Target: the SSB domain of single-stranded DNA-binding protein from Fusobacterium nucleatum subsp. nucleatum.

Target sequence: MNLVVLNGRLTRDPELKFGQSGKAYSRFSIAVDRPFQSSSDKNSQTADFINCVAFGKTAEFIGEYFRKGRKILLNGRLQMSQYESEGKKITTYVVIADSVEFGE

Starting minibinder sequence: SGIQEEMFSFMMGRLPPIGEAAKAGDKAKIEKLTGEMKGKTKEMKAKADDKDDVEVVYDFFMDQVKDLLQ

Predicted structure:
């Protein structure tokens, strides 16, 4: 089971494009507030920034109805990739959004 | 799907080396890496129920490759 559920807000207007197949894709990023700030690190980040992508009708919906600052509720899958550069393994993640709704 | 997840894992691994090759002006490495992306897409389309779902993932990554090459 690989399931991610996120409630946050868009950090910028989503990207919407149509591929050669005619199917859409959308790239966006969401800010998810942390429930508490770390008391041991006063300079800690107050939100997590999550890179997301959607395809097809989900992408079209996002591009049409969401803008910077809009609250979004999504469920999707966490996709990891690793590659080696200069002897180091570099790990990257993206959330593939399977469905989205308006947040509160 | 397992096909989409395999596509993403493969393609995500090729973007950073393509970016590095673009900065270095290494056209041969760019062509090798993008050729690998095309080959993987062909392989996955042969397995897919809806080939357009594979193609849209390829289009997504090639759009990012084009940005890296500009």
């Amino acid at each position: 089971m690989n399931l991610v559920v996120l409630n946050g807000r868009l950090t910028r207007d989503p990207e919407l494009k149509f591929g050669q197949s005619g199917k859409a894709y959308s790239r966006f990023s969401i800010a998810v507030d942390r429930p508490f700030q770390s008391s041991s690190d006063k300079n800690s980040q107050t939100a997590d920034f999550i890179n997301c992508v959607a395809f097809g009708k989900t992408a079209e919906f996002i591009g049409e109805y969401f803008r910077k600052g809009r609250k979004i509720l999504l469920n999707g899958r966490l996709q990891m990739s690793q590659y080696e550069s200069e002897g180091k393994k570099i790990t990257t993640y993206v959330v593939i959004a399977d469905s989205v709704e308006f947040g509160e | 799907s397992g096909i989409q997840e395999e596509m993403f894992s493969f393609m995500m691994g090729r973007l950073p080396p393509i970016g590095e090759a673009a900065k270095a002006g290494d056209k041969a490495k760019i062509e090798k890496l993008t050729g690998e992306m095309k080959g993987k897409t062909k392989e996955m389309k042969a397995k897919a129920d809806d080939k357009d779902d594979v193609e849209v993932v390829y289009d997504f990554f090639m759009d990012q490759v084009k940005d890296l090459l500009q």

Every structure described here, and every gain, loss or tie in binding, is a computational estimate rather than a measurement.

## Variant 1: E5T and D53M

Compare the E5T/D53M variant with the starting design: which is predicted to bind the target more tightly?

Result: The variant, which becomes the running best. On binder helix 1, T5 replaces a salt bridge to target R77 with a hydrogen bond. On helix 3, M53 gives up a salt bridge to target K23 and lies against target F55, a suitably nonpolar partner. Since the substitutions come together, neither can take the credit alone.

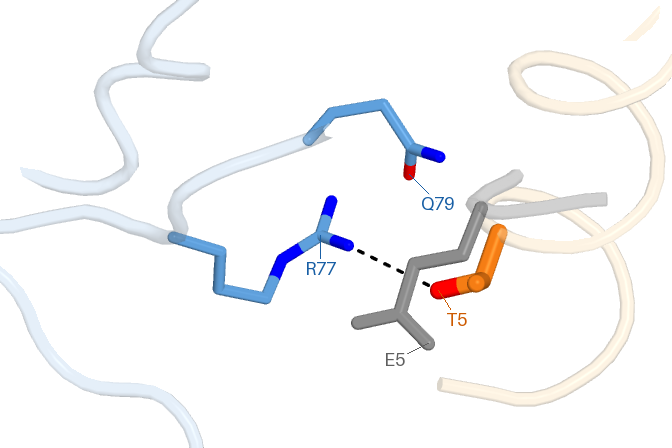
E5T beside target R77 and Q79, with the old side chain gray, the new one orange and target residues blue. Dashes in these pictures mark polar contacts in a single prediction; the text goes by what most predictions agree on, which may be fewer bonds.

## Variant 2: F60Y

Could F60Y cost the binder some of its predicted grip on the target?

Result: No, the modelled grip tightens, and F60Y is carried forward. Both rings reach from helix 3 to target strand residues Y25, R27, V53 and F55. The unchanged partners do not explain the gain, though a hydroxyl may suit this partly polar patch.

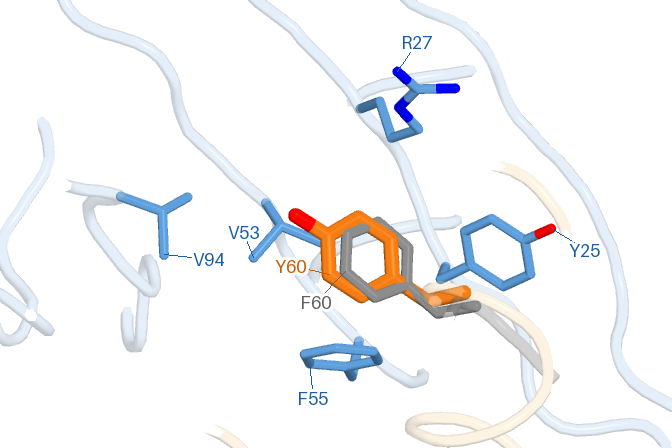
F60Y among target Y25, R27, V53, F55 and V94.

## Variant 3: T5D

Is T5D expected to damage the interface with the target?

Result: Yes, predicted binding suffers, so T5 stays. In the running best, T5 only grazes target R77 and Q79, whereas D5 makes a salt bridge to the first and a hydrogen bond to the second. Elsewhere, binder S9 and D63 lose hydrogen bonds to target S81 and Y25, respectively. Such losses may outweigh the new charge pair.

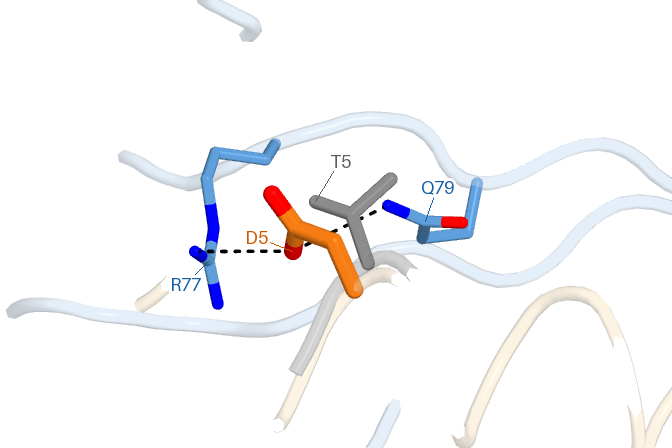
T5D near target R77 and Q79.

## Variant 4: V57F

Does V57F strengthen or weaken the modelled complex?

Result: It does neither, and V57 is retained. Either side chain rests against target F55 from helix 3, so the larger ring finds no new partner. Among other shifts, binder Q4 gains target I96 while binder F8 loses target V53 and V94.

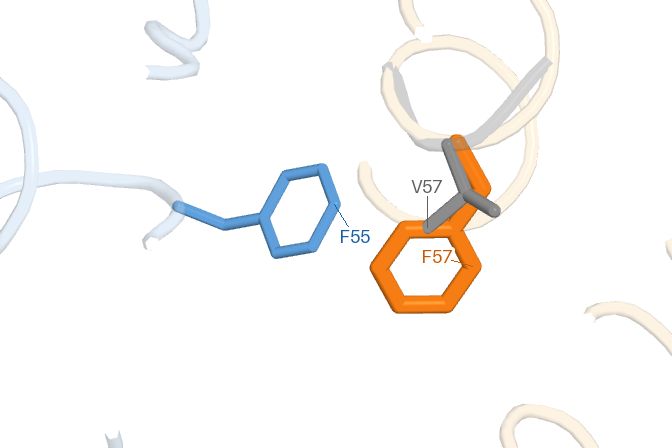
V57F next to target F55.

## Variant 5: E55D

Compare the E55D variant with the running best: which has the tighter predicted binding?

Result: Neither; they look equivalent, and E55 stays. Binder E55, on helix 3, only brushes target loop residues Q20 and S21, and the shorter aspartate makes no lasting contact. There is probably little here to lose.

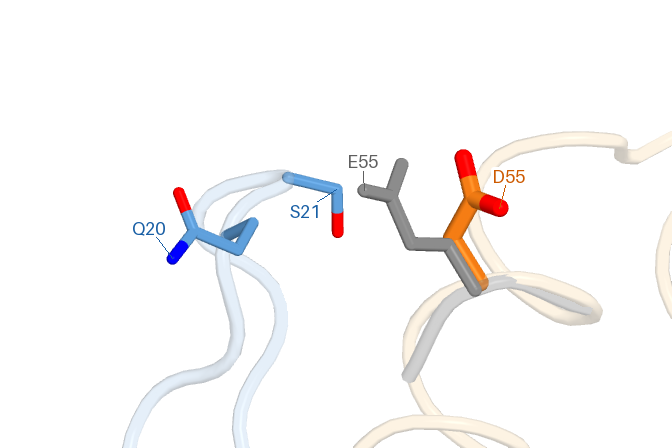
E55D near target Q20 and S21.

## Variant 6: M53D

Could M53D loosen the binder's computed grip?

Result: No, the predicted grip stays as before, and the running best keeps M53. Methionine lies against target K23 and F55, while aspartate forms a salt bridge with that lysine. Nonpolar contact and charge pairing seem to be comparable options here, which hints that E5T matters more than D53M in variant 1.

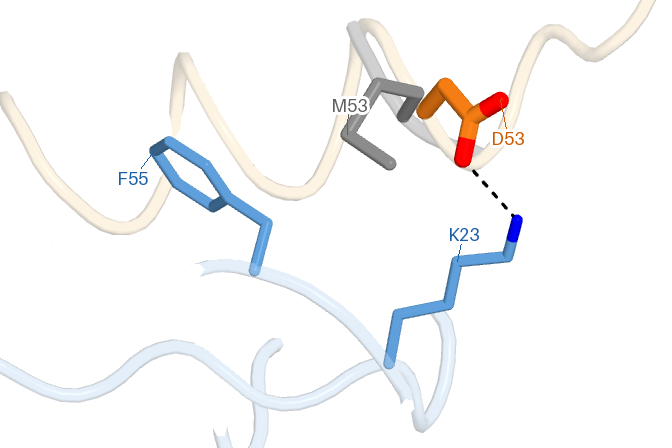
M53D with target K23 and F55.

## Variant 7: F8M and M53E

Would F8M together with M53E damage the modelled interface?

Result: Yes, binding is expected to suffer, and neither is kept. From helix 1, binder F8 contacts target V53, F55, Q79, V94 and I96; methionine loses both valines. A broad ring plausibly covers this largely hydrophobic surface better than a flexible chain does. However, binder E53 also loses target F55 and hardly reaches target K23, so the blame cannot be assigned to one substitution.

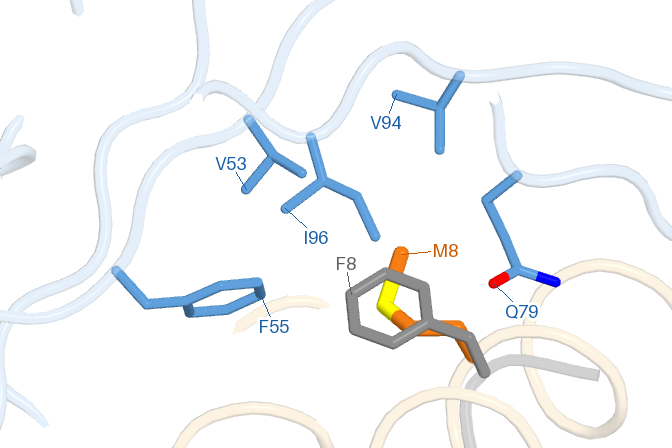
F8M among target V53, F55, Q79, V94 and I96.

## Variant 8: M53Y

Is M53Y predicted to strengthen or weaken the complex?

Result: It slightly strengthens the modelled complex, giving a new running best. Where methionine touches target K23 and F55, tyrosine touches only the latter. Contact between aromatic rings may supply the small advantage, although binder Q4 also picks up target I96.

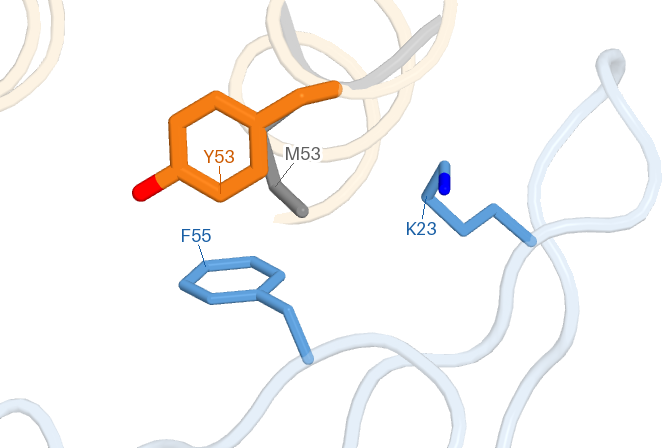
M53Y beside target K23 and F55.

## Variant 9: G13P, Y53D and D59Q

Compare the G13P/Y53D/D59Q variant with the running best: which is expected to bind more tightly?

Result: The variant, by a slight margin, and all three substitutions are carried forward. On helix 1, P13 rests against target S81, replacing glycine's backbone hydrogen bond. Binder D53 exchanges contact with target F55 for the salt bridge to target K23.

On helix 3, D59 touches target G19 and hydrogen-bonds to the backbone of target Q20, whereas Q59 only skims target G19 and Y25. Binder E55 takes over the aspartate's contacts. The contribution of each substitution is unresolved.

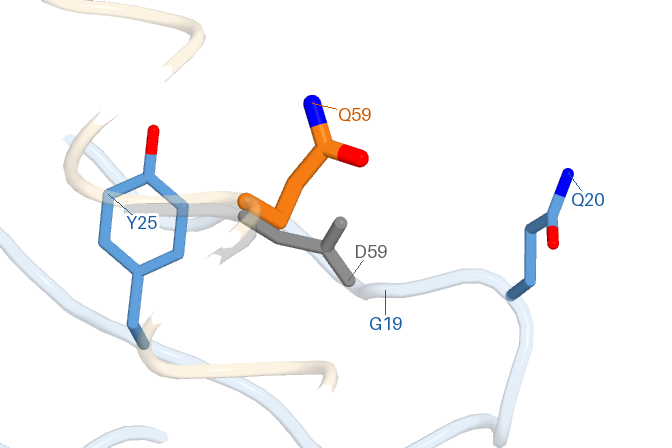
D59Q near target G19, Q20 and Y25.

## Variant 10: M12H and Y60T

Could M12H with Y60T cost the binder some of its modelled grip?

Result: Yes, the predicted grip loosens greatly, and both are dropped. Binder M12, on helix 1, lies against target Q79, S81 and V94, while histidine instead hydrogen-bonds to target T92. Binder T60 keeps target Y25 and R27 but loses target V53 and F55.

The whole binder shifts, with its F8 moving from target F55 and Q79 toward Y25 and R27. Losing nonpolar bulk on both helices may unseat it, though the two effects cannot be separated.

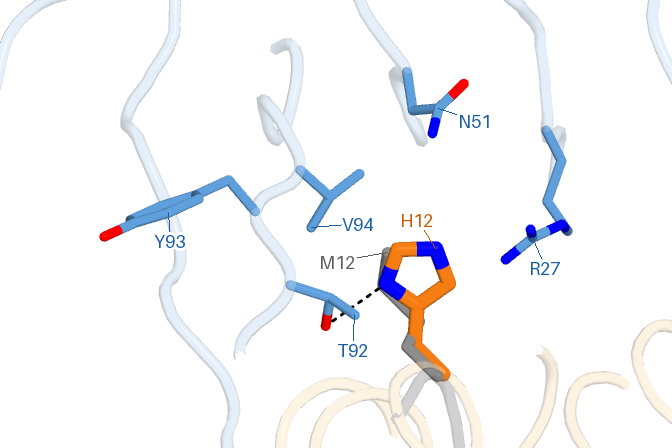
M12H, with the old binder laid onto the new pose, near target R27, N51, T92, Y93 and V94.

## Variant 11: E55Q

Does E55Q damage the predicted interface?

Result: No, binding is expected to hold, and the running best is unchanged. Binder E55 now touches target G19 and Q20 and hydrogen-bonds to the latter's backbone; glutamine touches target S21 instead. The negative charge appears dispensable beside this loop.

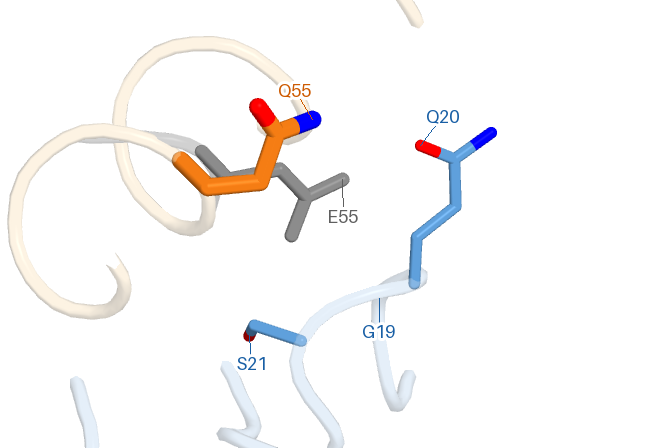
E55Q alongside target G19, Q20 and S21.

## Variant 12: T5E and P17K

Do T5E and P17K together strengthen or weaken the computed complex?

Result: They do neither, and are not kept. Binder E5 turns the hydrogen bond with target R77 into a salt bridge. Further along helix 1, lysine loses proline's contact with target Y83 and finds no stable partner. The effects may cancel or both be small, so threonine is not shown to beat glutamate in every setting.

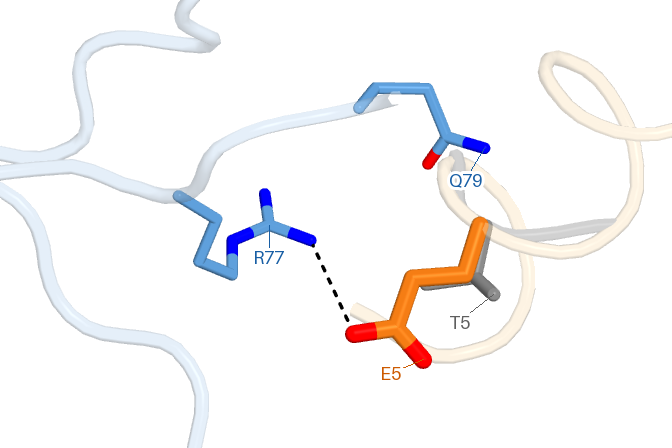
T5E beside target R77 and Q79.

## Variant 13: E55T

Compare the E55T variant with the running best: which binds more tightly in the predictions?

Result: Neither; they look alike, so E55 remains. Threonine gives up glutamate's contacts with target G19 and Q20 and settles against target S21, while binder Q59 meets target G19. This part of the interface seems able to rearrange at little cost.

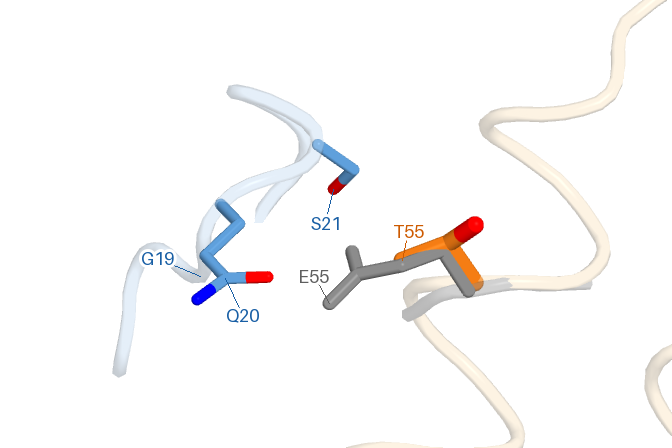
E55T near target G19, Q20 and S21.

## Variant 14: Q59L

Could Q59L reduce the binder's predicted hold on the target?

Result: No, the computed hold is about the same, and Q59 stays. Leucine makes steady contact with target Y25, which glutamine only skims, but binder E55 loses target G19 and Q20. The added nonpolar contact may merely offset that loss.

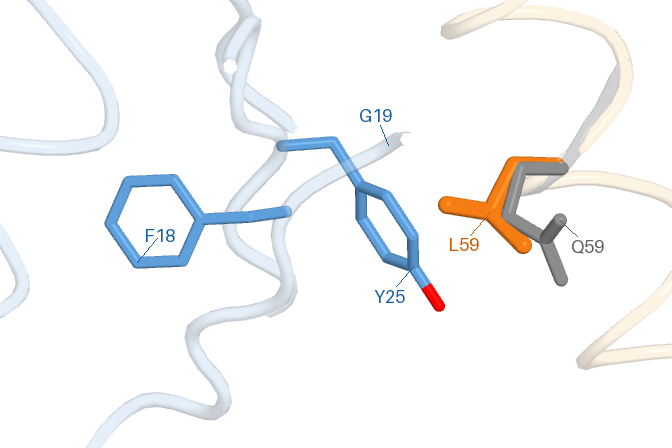
Q59L with target F18, G19 and Y25.

## Variant 15: F8K

Would you expect F8K to damage the interface?

Result: Yes, predicted binding suffers severely, and F8 is retained. Phenylalanine spans target V53, F55, Q79, V94 and I96. With lysine, the binder cannot be placed reliably, so its new contacts are unknown. A likely cause is the cost of burying a charge on a hydrophobic patch while also removing the ring that covers it.

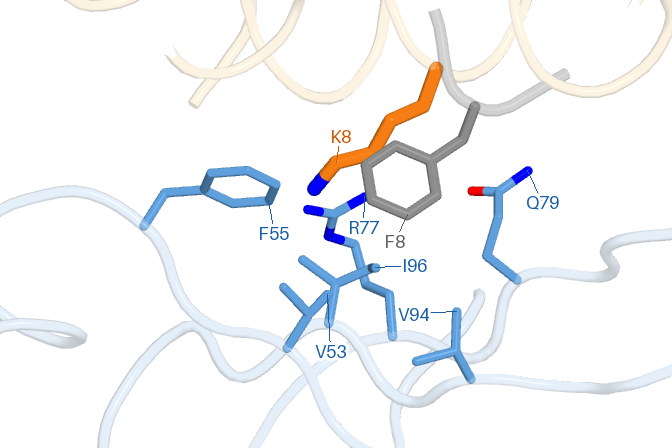
F8K with target V53, F55, R77, Q79, V94 and I96.

## What the target wants

The overall best is variant 9, which differs from the start by E5T, G13P, D59Q and F60Y. It is predicted to bind far better than the starting design, and its interface is modelled with confidence.

Final sequence: SGIQTEMFSFMMPRLPPIGEAAKAGDKAKIEKLTGEMKGKTKEMKAKADDKDDVEVVYQYFMDQVKDLLQ

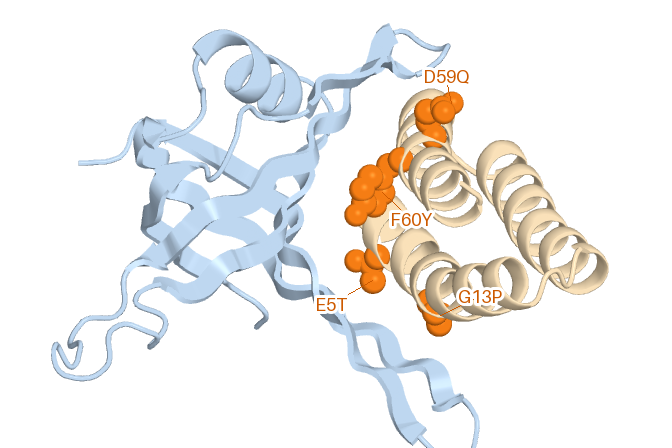
The whole final complex, with the target pale blue, the binder pale orange and side chains that differ from the start as orange spheres.

The predictions favor a core of large side chains laid across the target's strands. Binder position 8 does best with phenylalanine on the hydrophobic patch around target V53, F55, V94 and I96, with binder M12 alongside. Position 60 prefers tyrosine to phenylalanine where that patch meets target Y25 and R27, the clearest gain from a single substitution.

Around this core, the favored design pairs binder T5 with target R77, binder P13 with target S81, and binder P16, P17 and E20 with target Y83. Its acidic residues meet the target's basic ones: D50 and D53 with K23, D63 with K17, and D67 with R27. Binder position 53 accepts aspartate, methionine or tyrosine, while positions 55, 57 and 59 tolerate the single substitutions tried.

The predictions argue against lysine at binder position 8, aspartate at position 5, and the pairs F8M/M53E and M12H/Y60T, each of which removes a core ring. They favor preserving those rings over adding salt bridges or bulk at the edges.